# Fitting a nanobody to carboxymuconolactone decarboxylase

A phenylalanine sits among the lysines and glutamates of one helix in carboxymuconolactone decarboxylase, offering a hydrophobic foothold in a largely polar site. Our binder is a nanobody modelled against that site.

Target sequence: MELSMDKGNKFVEETQSPESAAAWKKQLDEFAPGSSDWVVGAVFGGTYQREGLELRDRQMLNMAALAAMGGVEPQLTGHIKTAVDVAGMSKEEVAECFVHLMPYIGVPKTLAAMRCMKAALEG

Starting nanobody: QLQLVESGGGLVQAGGSMRLSCAASGTIPIHVMGWHRQAPGKQRELVAKISSRGTKYDDSVKGRFTISRDNTKNTVYLQMNSLKVEDTAVYYCAALNLGRGIKEYWGQGTQVTVSS

Folding the sequences together gives this model.
Amino acid sequence: MELSMDKGNKFVEETQSPESAAAWKKQLDEFAPGSSDWVVGAVFGGTYQREGLELRDRQMLNMAALAAMGGVEPQLTGHIKTAVDVAGMSKEEVAECFVHLMPYIGVPKTLAAMRCMKAALEG
Amino acid sequence: QLQLVESGGGLVQAGGSMRLSCAASGTIPIHVMGWHRQAPGKQRELVAKISSRGTKYDDSVKGRFTISRDNTKNTVYLQMNSLKVEDTAVYYCAALNLGRGIKEYWGQGTQVTVSS
């Protein structure tokens, strides 16, 4: 698997606002300089650059994992935004993803995911 | 596969207007469309792009150029007003698919010449 800073930087540019990207990069780099490069190169320039899944599939997997993890509302909110704004999912389809997860993550985590959906779509 | 075909270029007087069109044909999703230009002896540079997240313009064309997209025809347009001699370049349509890795698609280019 290739890890590419150039492709990673391009992917972030096309899928996130400059402000949003700068915020998580600063959060990582403030105490661990250079650690955001791993995310850019290994995630956005790495796993996202494989041909086996569509962007929509990746976002559904990410939303499922983050909803199940809990306690990562900023990340879940950001991935919901990407699912709707870039991957072409409707807000109704995102809600159906979380309903589908309810037998596995329970009602409380499903409600938490719905709150993240409200935050992503309203603001 | 994706093919991009530009049209609308040519010769125009300074201060004039011109509209470029780029039609995309193919089966893959297109997440971003845009226009780049390359003046003689210079590198290709972004002019404008459009996606579901909105539009972005190079500072040199803000207020003069407008990008728009007709998703039903899979076509992007660049309306160029108040043209300057400095706008002379080959204009290339570009499209990005972000789904199965970043894939860039480019048109063949169309010449825009602005005479004084």
């Amino acid at each position: 698997m290739e890890l590419s800073m150039d492709k990673g930087n391009k992917f972030v540019e096309e899928t996130q606002s400059p402000e949003s990207a700068a915020a998580w990069k600063k959060q990582l780099d403030e105490f661990a300089p250079g650690s955001s490069d791993w995310v850019v190169g290994a995630v956005f320039g790495g796993t996202y650059q494989r041909e086996g899944l569509e962007l929509r599939d990746r976002q559904m997997l990410n939303m499922a994992a983050l909803a199940a993890m809990g306690g990562v509302e900023p990340q879940l909110t950001g991935h919901i935004k990407t699912a709707v704004d870039v991957a072409g999912m409707s807000k109704e389809e995102v809600a159906e993803c979380f309903v589908h997860l309810m037998p596995y993550i329970g009602v409380p985590k499903t409600l938490a995911a719905m709150r993240c959906m409200k935050a992503a779509l309203e603001g | 596969q994706l093919q991009l075909v530009e049209s609308g270029g040519g010769l125009v007087q300074a201060g004039g207007s011109m509209r470029l069109s780029c039609a995309a044909s193919g089966t893959i999703p297109i997440h971003v469309m845009g226009w780049h230009r390359q003046a003689p002896g210079k590198q290709r540079e972004l002019v404008a792009k459009i996606s579901s997240r909105g539009t972005k313009y190079d500072d040199s064309v803000k207020g003069r150029f407008t990008i728009s997209r007709d998703n039903t025809k899979n076509t992007v347009y660049l309306q160029m007003n108040s043209l300057k001699v400095e706008d002379t370049a080959v204009y290339y349509c570009a499209a990005l698919n972000l789904g199965r890795g970043i894939k860039e698609y480019w048109g063949q280019g169309t010449q825009v010449t602005v005479s004084s």

All structures and mutation effects here come from computational prediction, not measurement. Numbering runs sequentially along each chain, and CDR1–3 are the nanobody's binding loops. Each mutant is compared with the parent sequence, the best design so far, and only improvements carry forward.

## Arg53→Leu

Problem: In CDR2, Arg53 lies against target Thr15, Gln16 and Val86 and hydrogen-bonds to Gln16's backbone. Would you expect leucine to destabilise the complex?

Solution: No, the complex is predicted to be stabilised, and Leu53 joins the parent sequence. It keeps only the Thr15 and Gln16 packing, suggesting that nonpolar contact there outweighs the hydrogen bond.

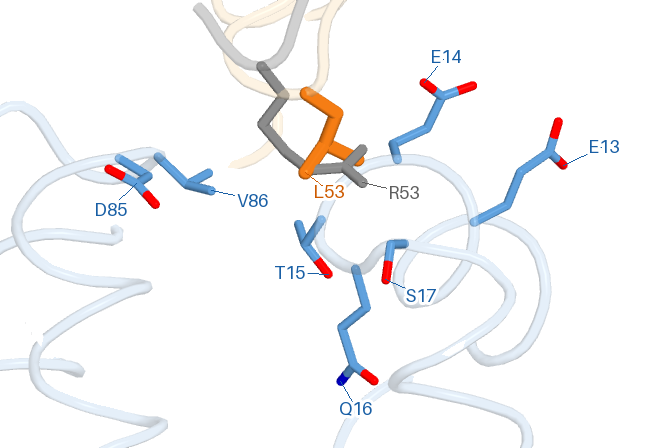
Arg53→Leu near target Thr15, Gln16 and Val86, with the old side chain gray, the new orange and target residues blue. The close-ups each come from a single predicted structure, whose polar contacts are dashed; the text goes by what most predictions agree on, which may be fewer bonds.

## Ile102→Tyr

Problem: CDR3's Ile102 nestles among target Lys7, Lys10, Phe11 and Gln49, its backbone hydrogen-bonding to Gln49. Is the tyrosine mutant predicted to bind more tightly or more loosely?

Solution: More loosely, in the model. Tyrosine preserves the hydrogen bond but packs against Lys10 alone; its ring probably fits this niche poorly.

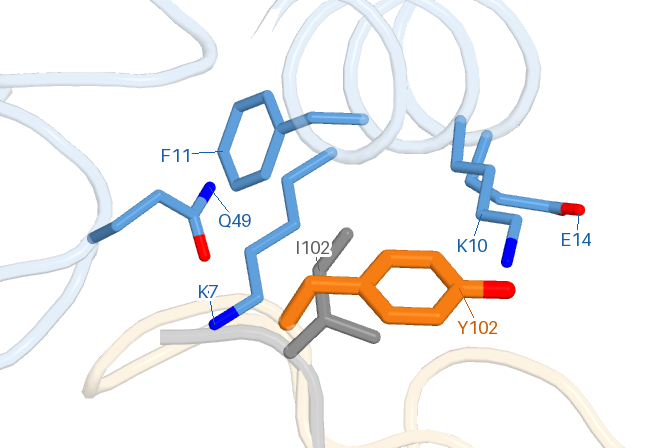
Ile102→Tyr beside target Lys7, Lys10, Phe11 and Gln49.

## Pro29→Asn

Problem: Pro29 in CDR1 grazes target Glu54. What does asparagine do to predicted affinity?

Solution: Nothing meaningful; computed affinity holds steady. Asn29 finds no lasting partner, so the position appears peripheral.

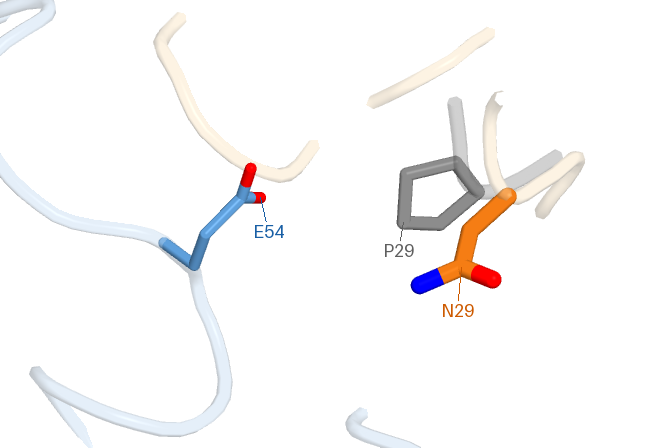
Pro29→Asn near target Glu54.

## Ser52→Gly + Ile102→Glu

Problem: CDR2's Ser52 hydrogen-bonds to target Asp85's backbone, while Ile102 occupies the niche beside target Phe11. What is the predicted outcome of glycine and glutamate, respectively?

Solution: No meaningful shift. Gly52 loses that bond, while Glu102 contacts target Lys7, Phe11 and Gln49, hydrogen-bonding to the last two. The mutations could be neutral or could cancel.

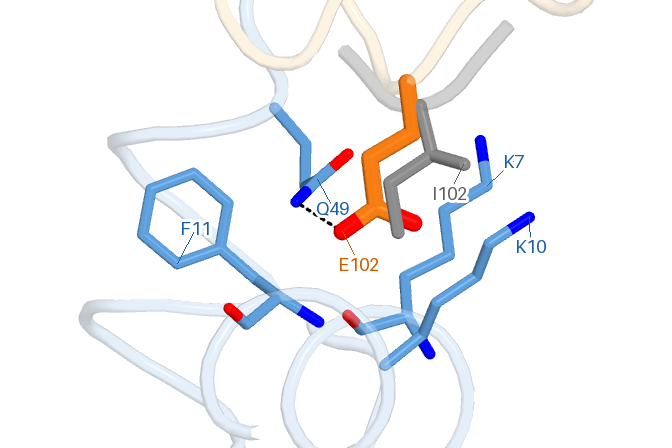
Ile102→Glu beside target Lys7, Phe11 and Gln49.

## His31→Ser

Problem: His31 in CDR1 rests on target Leu55. Say whether serine raises predicted binding.

Solution: It doesn't; it lowers it. Ser31 makes no steady contact, probably being too short to reach that hydrophobic surface.

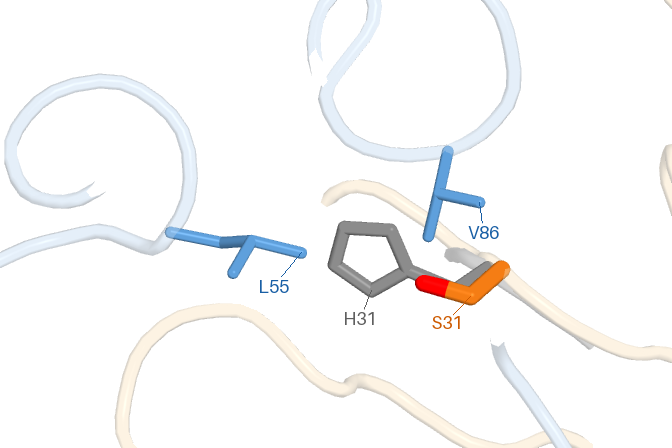
His31→Ser near target Leu55 and Val86.

## Ile102→Met

Problem: Ile102 touches target Lys7, Lys10, Phe11 and Gln49. Would you expect methionine to destabilise the complex?

Solution: No, predicted stability stays about the same. The backbone bond to Gln49 disappears, but methionine reaches the same residues, apparently an adequate hydrophobic substitute.

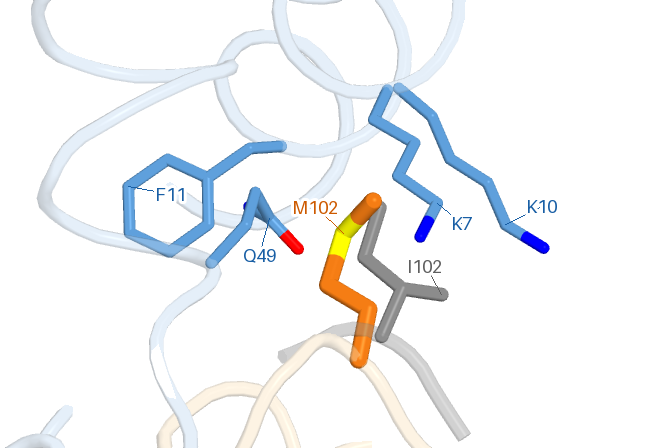
Ile102→Met among target Lys7, Lys10, Phe11 and Gln49.

## Lys49→Arg

Problem: CDR2's Lys49 forms salt bridges with target Glu13 and Glu14. Does arginine make modelled binding tighter or looser?

Solution: Looser. Arg49 bridges only to Glu14. The charge is unchanged, so its broader tip probably suits this acidic pair less well.

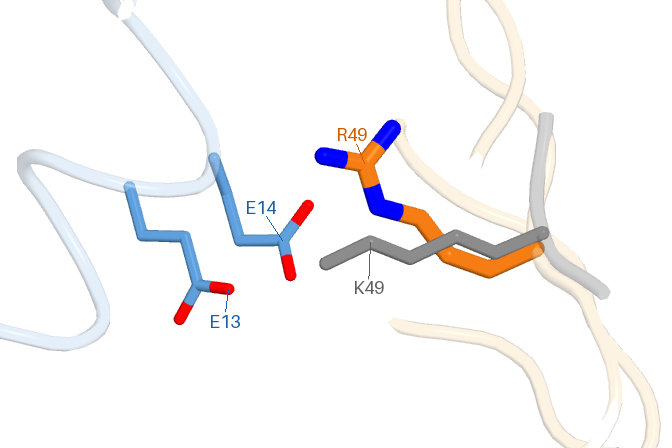
Lys49→Arg facing target Glu13 and Glu14.

## Leu53→Phe + Lys103→Arg

Problem: Binder Leu53 touches target Thr15 and Gln16; CDR3's Lys103 pairs with target Glu51. What do phenylalanine and arginine do to predicted affinity?

Solution: They lower it. Yet Phe53 adds contact with target Glu14 and Val86, and Arg103 keeps the salt bridge. Binder Leu96 leaves target Lys10, but the contacts identify no clear cause.

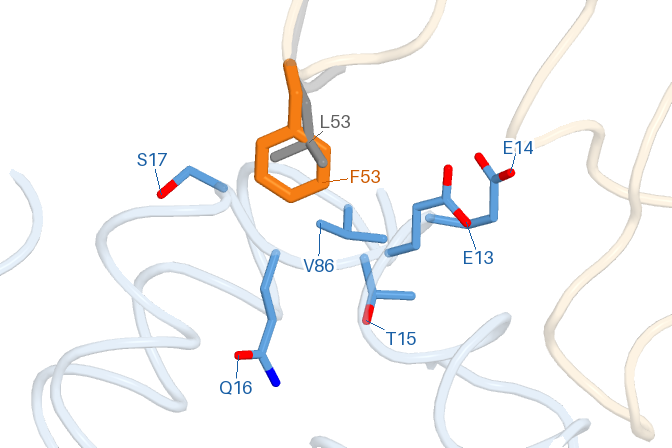
Leu53→Phe near target Glu14, Thr15, Gln16 and Val86.

## Ser52→Gly

Problem: Ser52 still hydrogen-bonds to target Asp85. What is the predicted outcome of glycine alone?

Solution: An improvement, which carries forward. Gly52 merely brushes Asp85, but binder Leu53 reaches target Val86, and binder Pro29 and Asn97 engage target Glu54. Glycine may let the loops settle closer. In hindsight, Glu102 probably offsets this gain in the earlier pair.

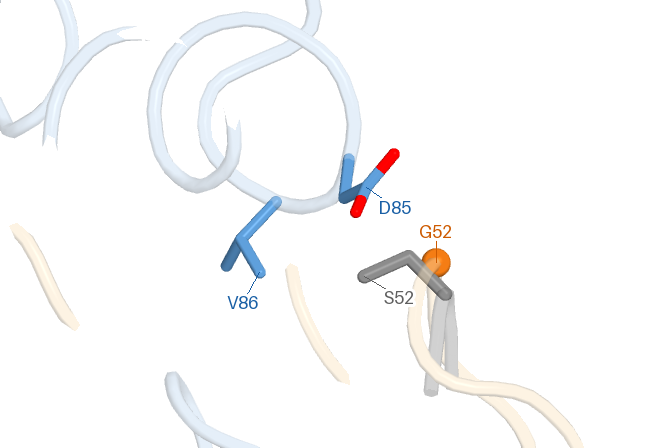
Ser52→Gly beside target Asp85 and Val86.

## Asn97→Ser + Gly99→Asn

Problem: In CDR3, Asn97 hydrogen-bonds to target Glu54, and Gly99's backbone to target Arg58. Say whether serine and asparagine, respectively, raise predicted binding.

Solution: They do, and both enter the parent sequence. Ser97 has no steady partner, while Asn99 lies against Glu54 and grips target Leu55's backbone through both backbone and side-chain hydrogen bonds. That plausibly anchors the loop, although neither mutation is tested alone.

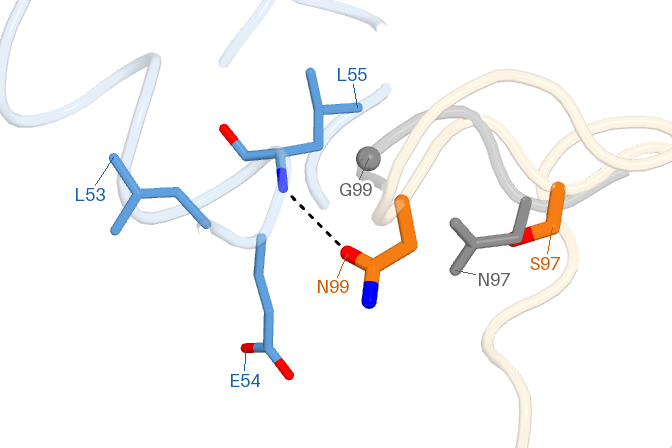
Asn97→Ser + Gly99→Asn near target Leu53, Glu54 and Leu55.

## Leu53→Thr

Problem: Binder Leu53 now spans target Glu14, Thr15, Gln16 and Val86. Would you expect threonine to destabilise the complex?

Solution: Yes, destabilisation is predicted. Thr53 touches only Thr15 and seems too small to cover the patch.

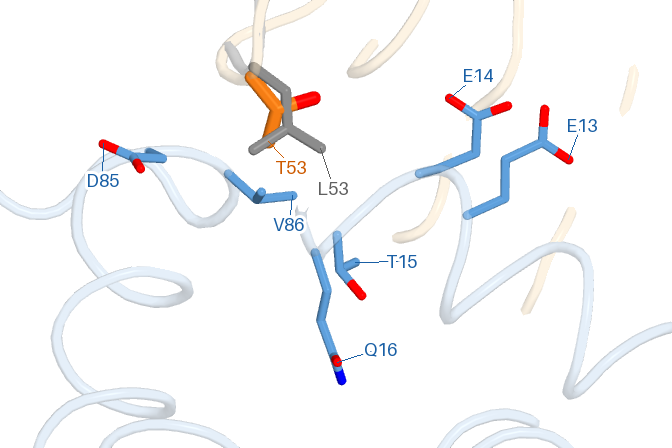
Leu53→Thr near target Glu14, Thr15, Gln16 and Val86.

## Val32→Tyr + Leu96→Trp

Problem: CDR1's Val32 touches target Glu14; CDR3's Leu96 touches target Lys10 and Glu14. Is the doubly aromatic mutant predicted to bind more tightly or more loosely?

Solution: Far more loosely, by the prediction. Tyr32 retains Glu14, but Trp96 loses steady contact. The combined bulk probably fits badly against the helix.

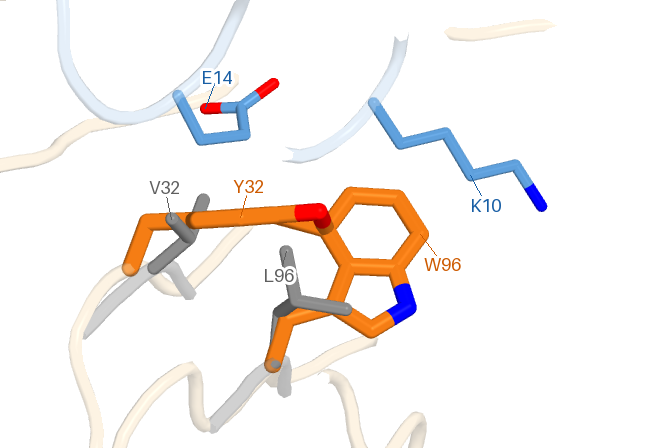
Val32→Tyr + Leu96→Trp beside target Lys10 and Glu14.

## Leu53→Gln

Problem: Binder Leu53 covers the patch around target Thr15 and Val86. What does glutamine do to predicted affinity?

Solution: It lowers it. Gln53 keeps target Glu14 and Gln16 and hydrogen-bonds to Gln16's backbone, but abandons Thr15 and Val86. As with arginine, that bond seems a poor trade for hydrophobic packing.

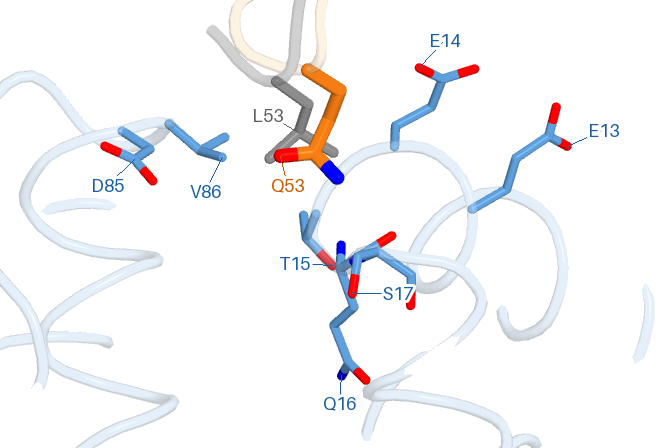
Leu53→Gln near target Glu14, Thr15, Gln16 and Val86.

## Asn99→Lys

Problem: Asn99 touches target Glu54 and bonds to target Leu55's backbone. What is the predicted binding outcome of lysine?

Solution: A reduction. Lys99 gains a salt bridge to Glu54 but loses the side-chain bond to Leu55, which may position the loop better than a flexible charge pair does.

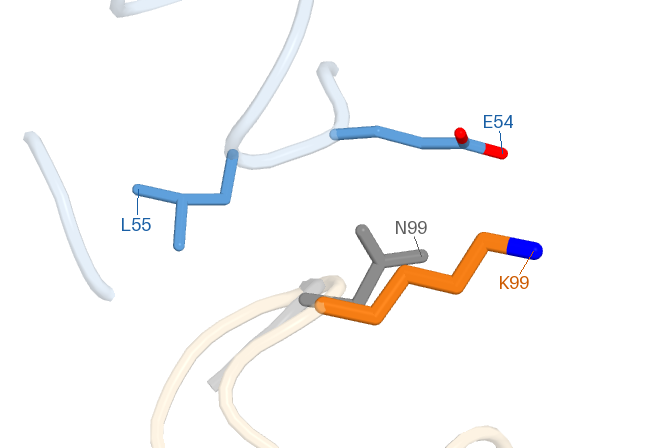
Asn99→Lys beside target Glu54 and Leu55.

## Arg100→Ile + Glu104→Asp

Problem: In CDR3, Arg100 lies along target Glu51, Leu53 and Glu54, bonding to Glu51's backbone and bridging to Glu54; binder Glu104 pairs with target Lys10. Say whether isoleucine and aspartate raise predicted binding.

Solution: They don't; they lower it. Asp104 keeps its bridge, but Ile100 only packs against Glu51 and Glu54, and binder Lys103 loses Glu51. Lost charge pairing is a plausible cause, though the mutations are not separated.

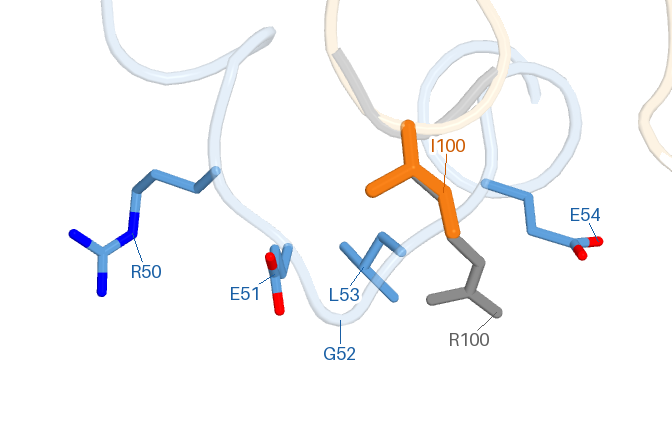
Arg100→Ile along target Glu51, Leu53 and Glu54.

## Leu53→Arg + Leu96→Pro

Problem: Binder Leu53 covers the target's Thr15 patch, and Leu96 touches target Lys10 and Glu14. Would you expect arginine and proline to destabilise the complex?

Solution: Yes, severe destabilisation is predicted. No reliable binding arrangement emerges, so contacts cannot be read. Since the starting design accommodates Arg53, distortion of CDR3 by proline is a reasonable but unproven suspicion.

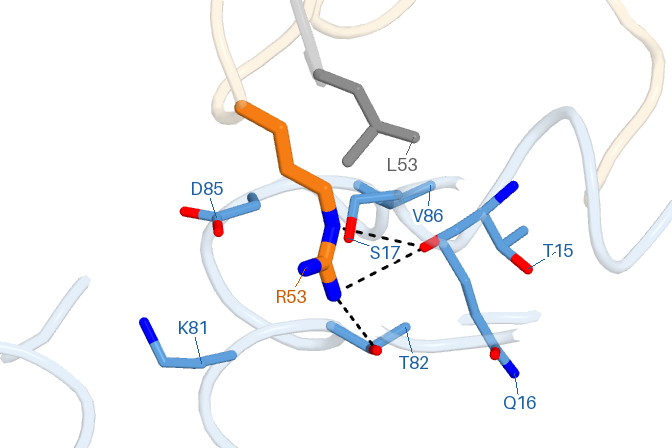
Leu53→Arg near target Thr15, Gln16, Asp85 and Val86.

## Arg100→Gly

Problem: Arg100 stretches along the target loop from Glu51 to Glu54. Does glycine make modelled binding tighter or looser?

Solution: Much looser. Gly100 makes only a backbone hydrogen bond to target Leu53, and binder Asn99 loses its backbone-to-backbone bond with target Leu55. Arginine's length and charge probably hold this region in place.

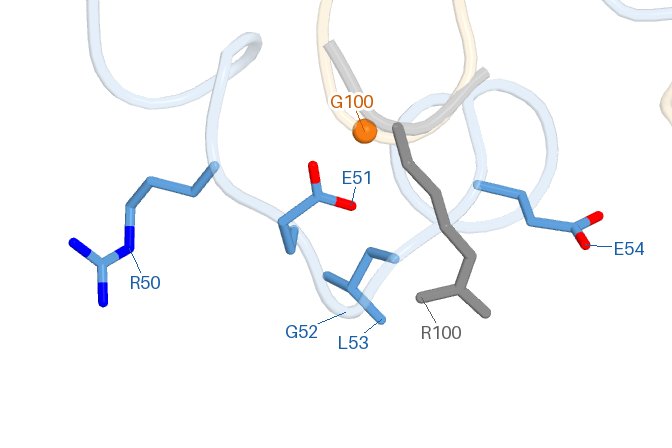
Arg100→Gly along target Glu51, Leu53 and Glu54.

## Ser97→Asn + Asn99→Ser

Problem: Ser97 has no steady contact, while Asn99 engages target Glu54 and Leu55. What does swapping them do to predicted affinity?

Solution: It lowers it. Asn97 finds no partner. Ser99 keeps its backbone bond and hydrogen-bonds to Glu54, but lacks asparagine's packing and side-chain bond to Leu55. Lys99 also lacks that bond, hinting that it matters.

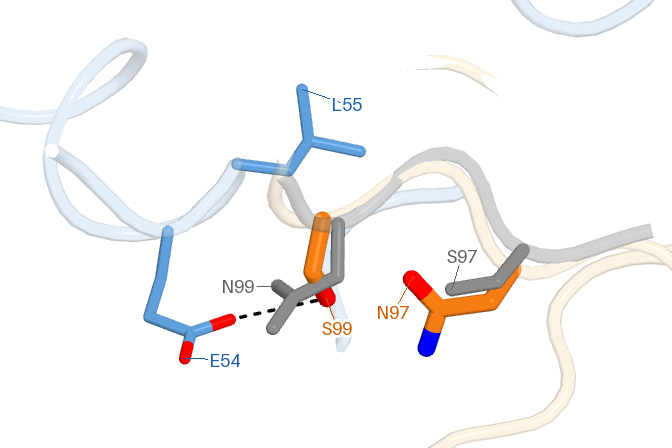
Ser97→Asn + Asn99→Ser near target Glu54 and Leu55.

## Leu98→His

Problem: CDR3's Leu98 presses against target Phe11 and Glu14. What is the predicted binding outcome of histidine?

Solution: A large reduction. His98 keeps both contacts and even hydrogen-bonds to Glu14, but binder Ile102 loses Phe11 and binder Leu53 loses target Val86. A polar ring probably disrupts the hydrophobic cluster.

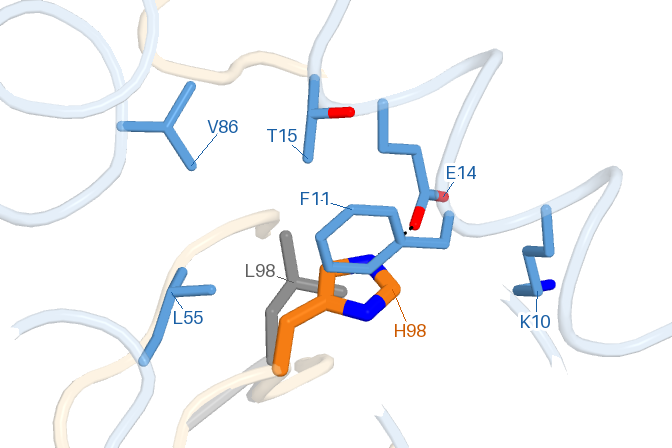
Leu98→His beside target Phe11, Glu14 and Val86.

## What this target wants

The best design carries Ser52→Gly + Arg53→Leu + Asn97→Ser + Gly99→Asn and is predicted to bind far better than the start, with a confidently modelled interface.

Final nanobody: QLQLVESGGGLVQAGGSMRLSCAASGTIPIHVMGWHRQAPGKQRELVAKISGLGTKYDDSVKGRFTISRDNTKNTVYLQMNSLKVEDTAVYYCAALSLNRGIKEYWGQGTQVTVSS

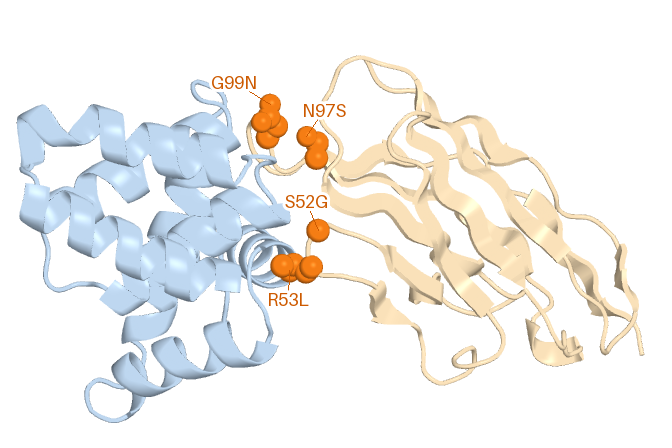
The final complex, with the target pale blue, the binder pale orange and side chains that differ from the start as orange spheres.

The predictions favor medium-sized hydrophobic binder residues against the helices: Leu98 and Ile102 (or methionine) on target Phe11, Leu96 on target Lys10 and Glu14, and Leu53, helped by Gly52, across target Thr15 and Val86. Binder His31 supplies the reach to target Leu55.

Around this core, they favor well-placed polar groups: binder Lys49 for target Glu13 and Glu14, Arg100 along the target's acidic loop, and Asn99 on target Leu55's backbone. Binder Lys103 and Glu104 add salt bridges to target Glu51 and Lys10.

They disfavor rings in place of the core aliphatic residues, shorter side chains at binder positions 31, 53 and 100, and probably proline at 96. A new hydrogen bond or salt bridge is not expected to help when it costs existing packing or anchoring.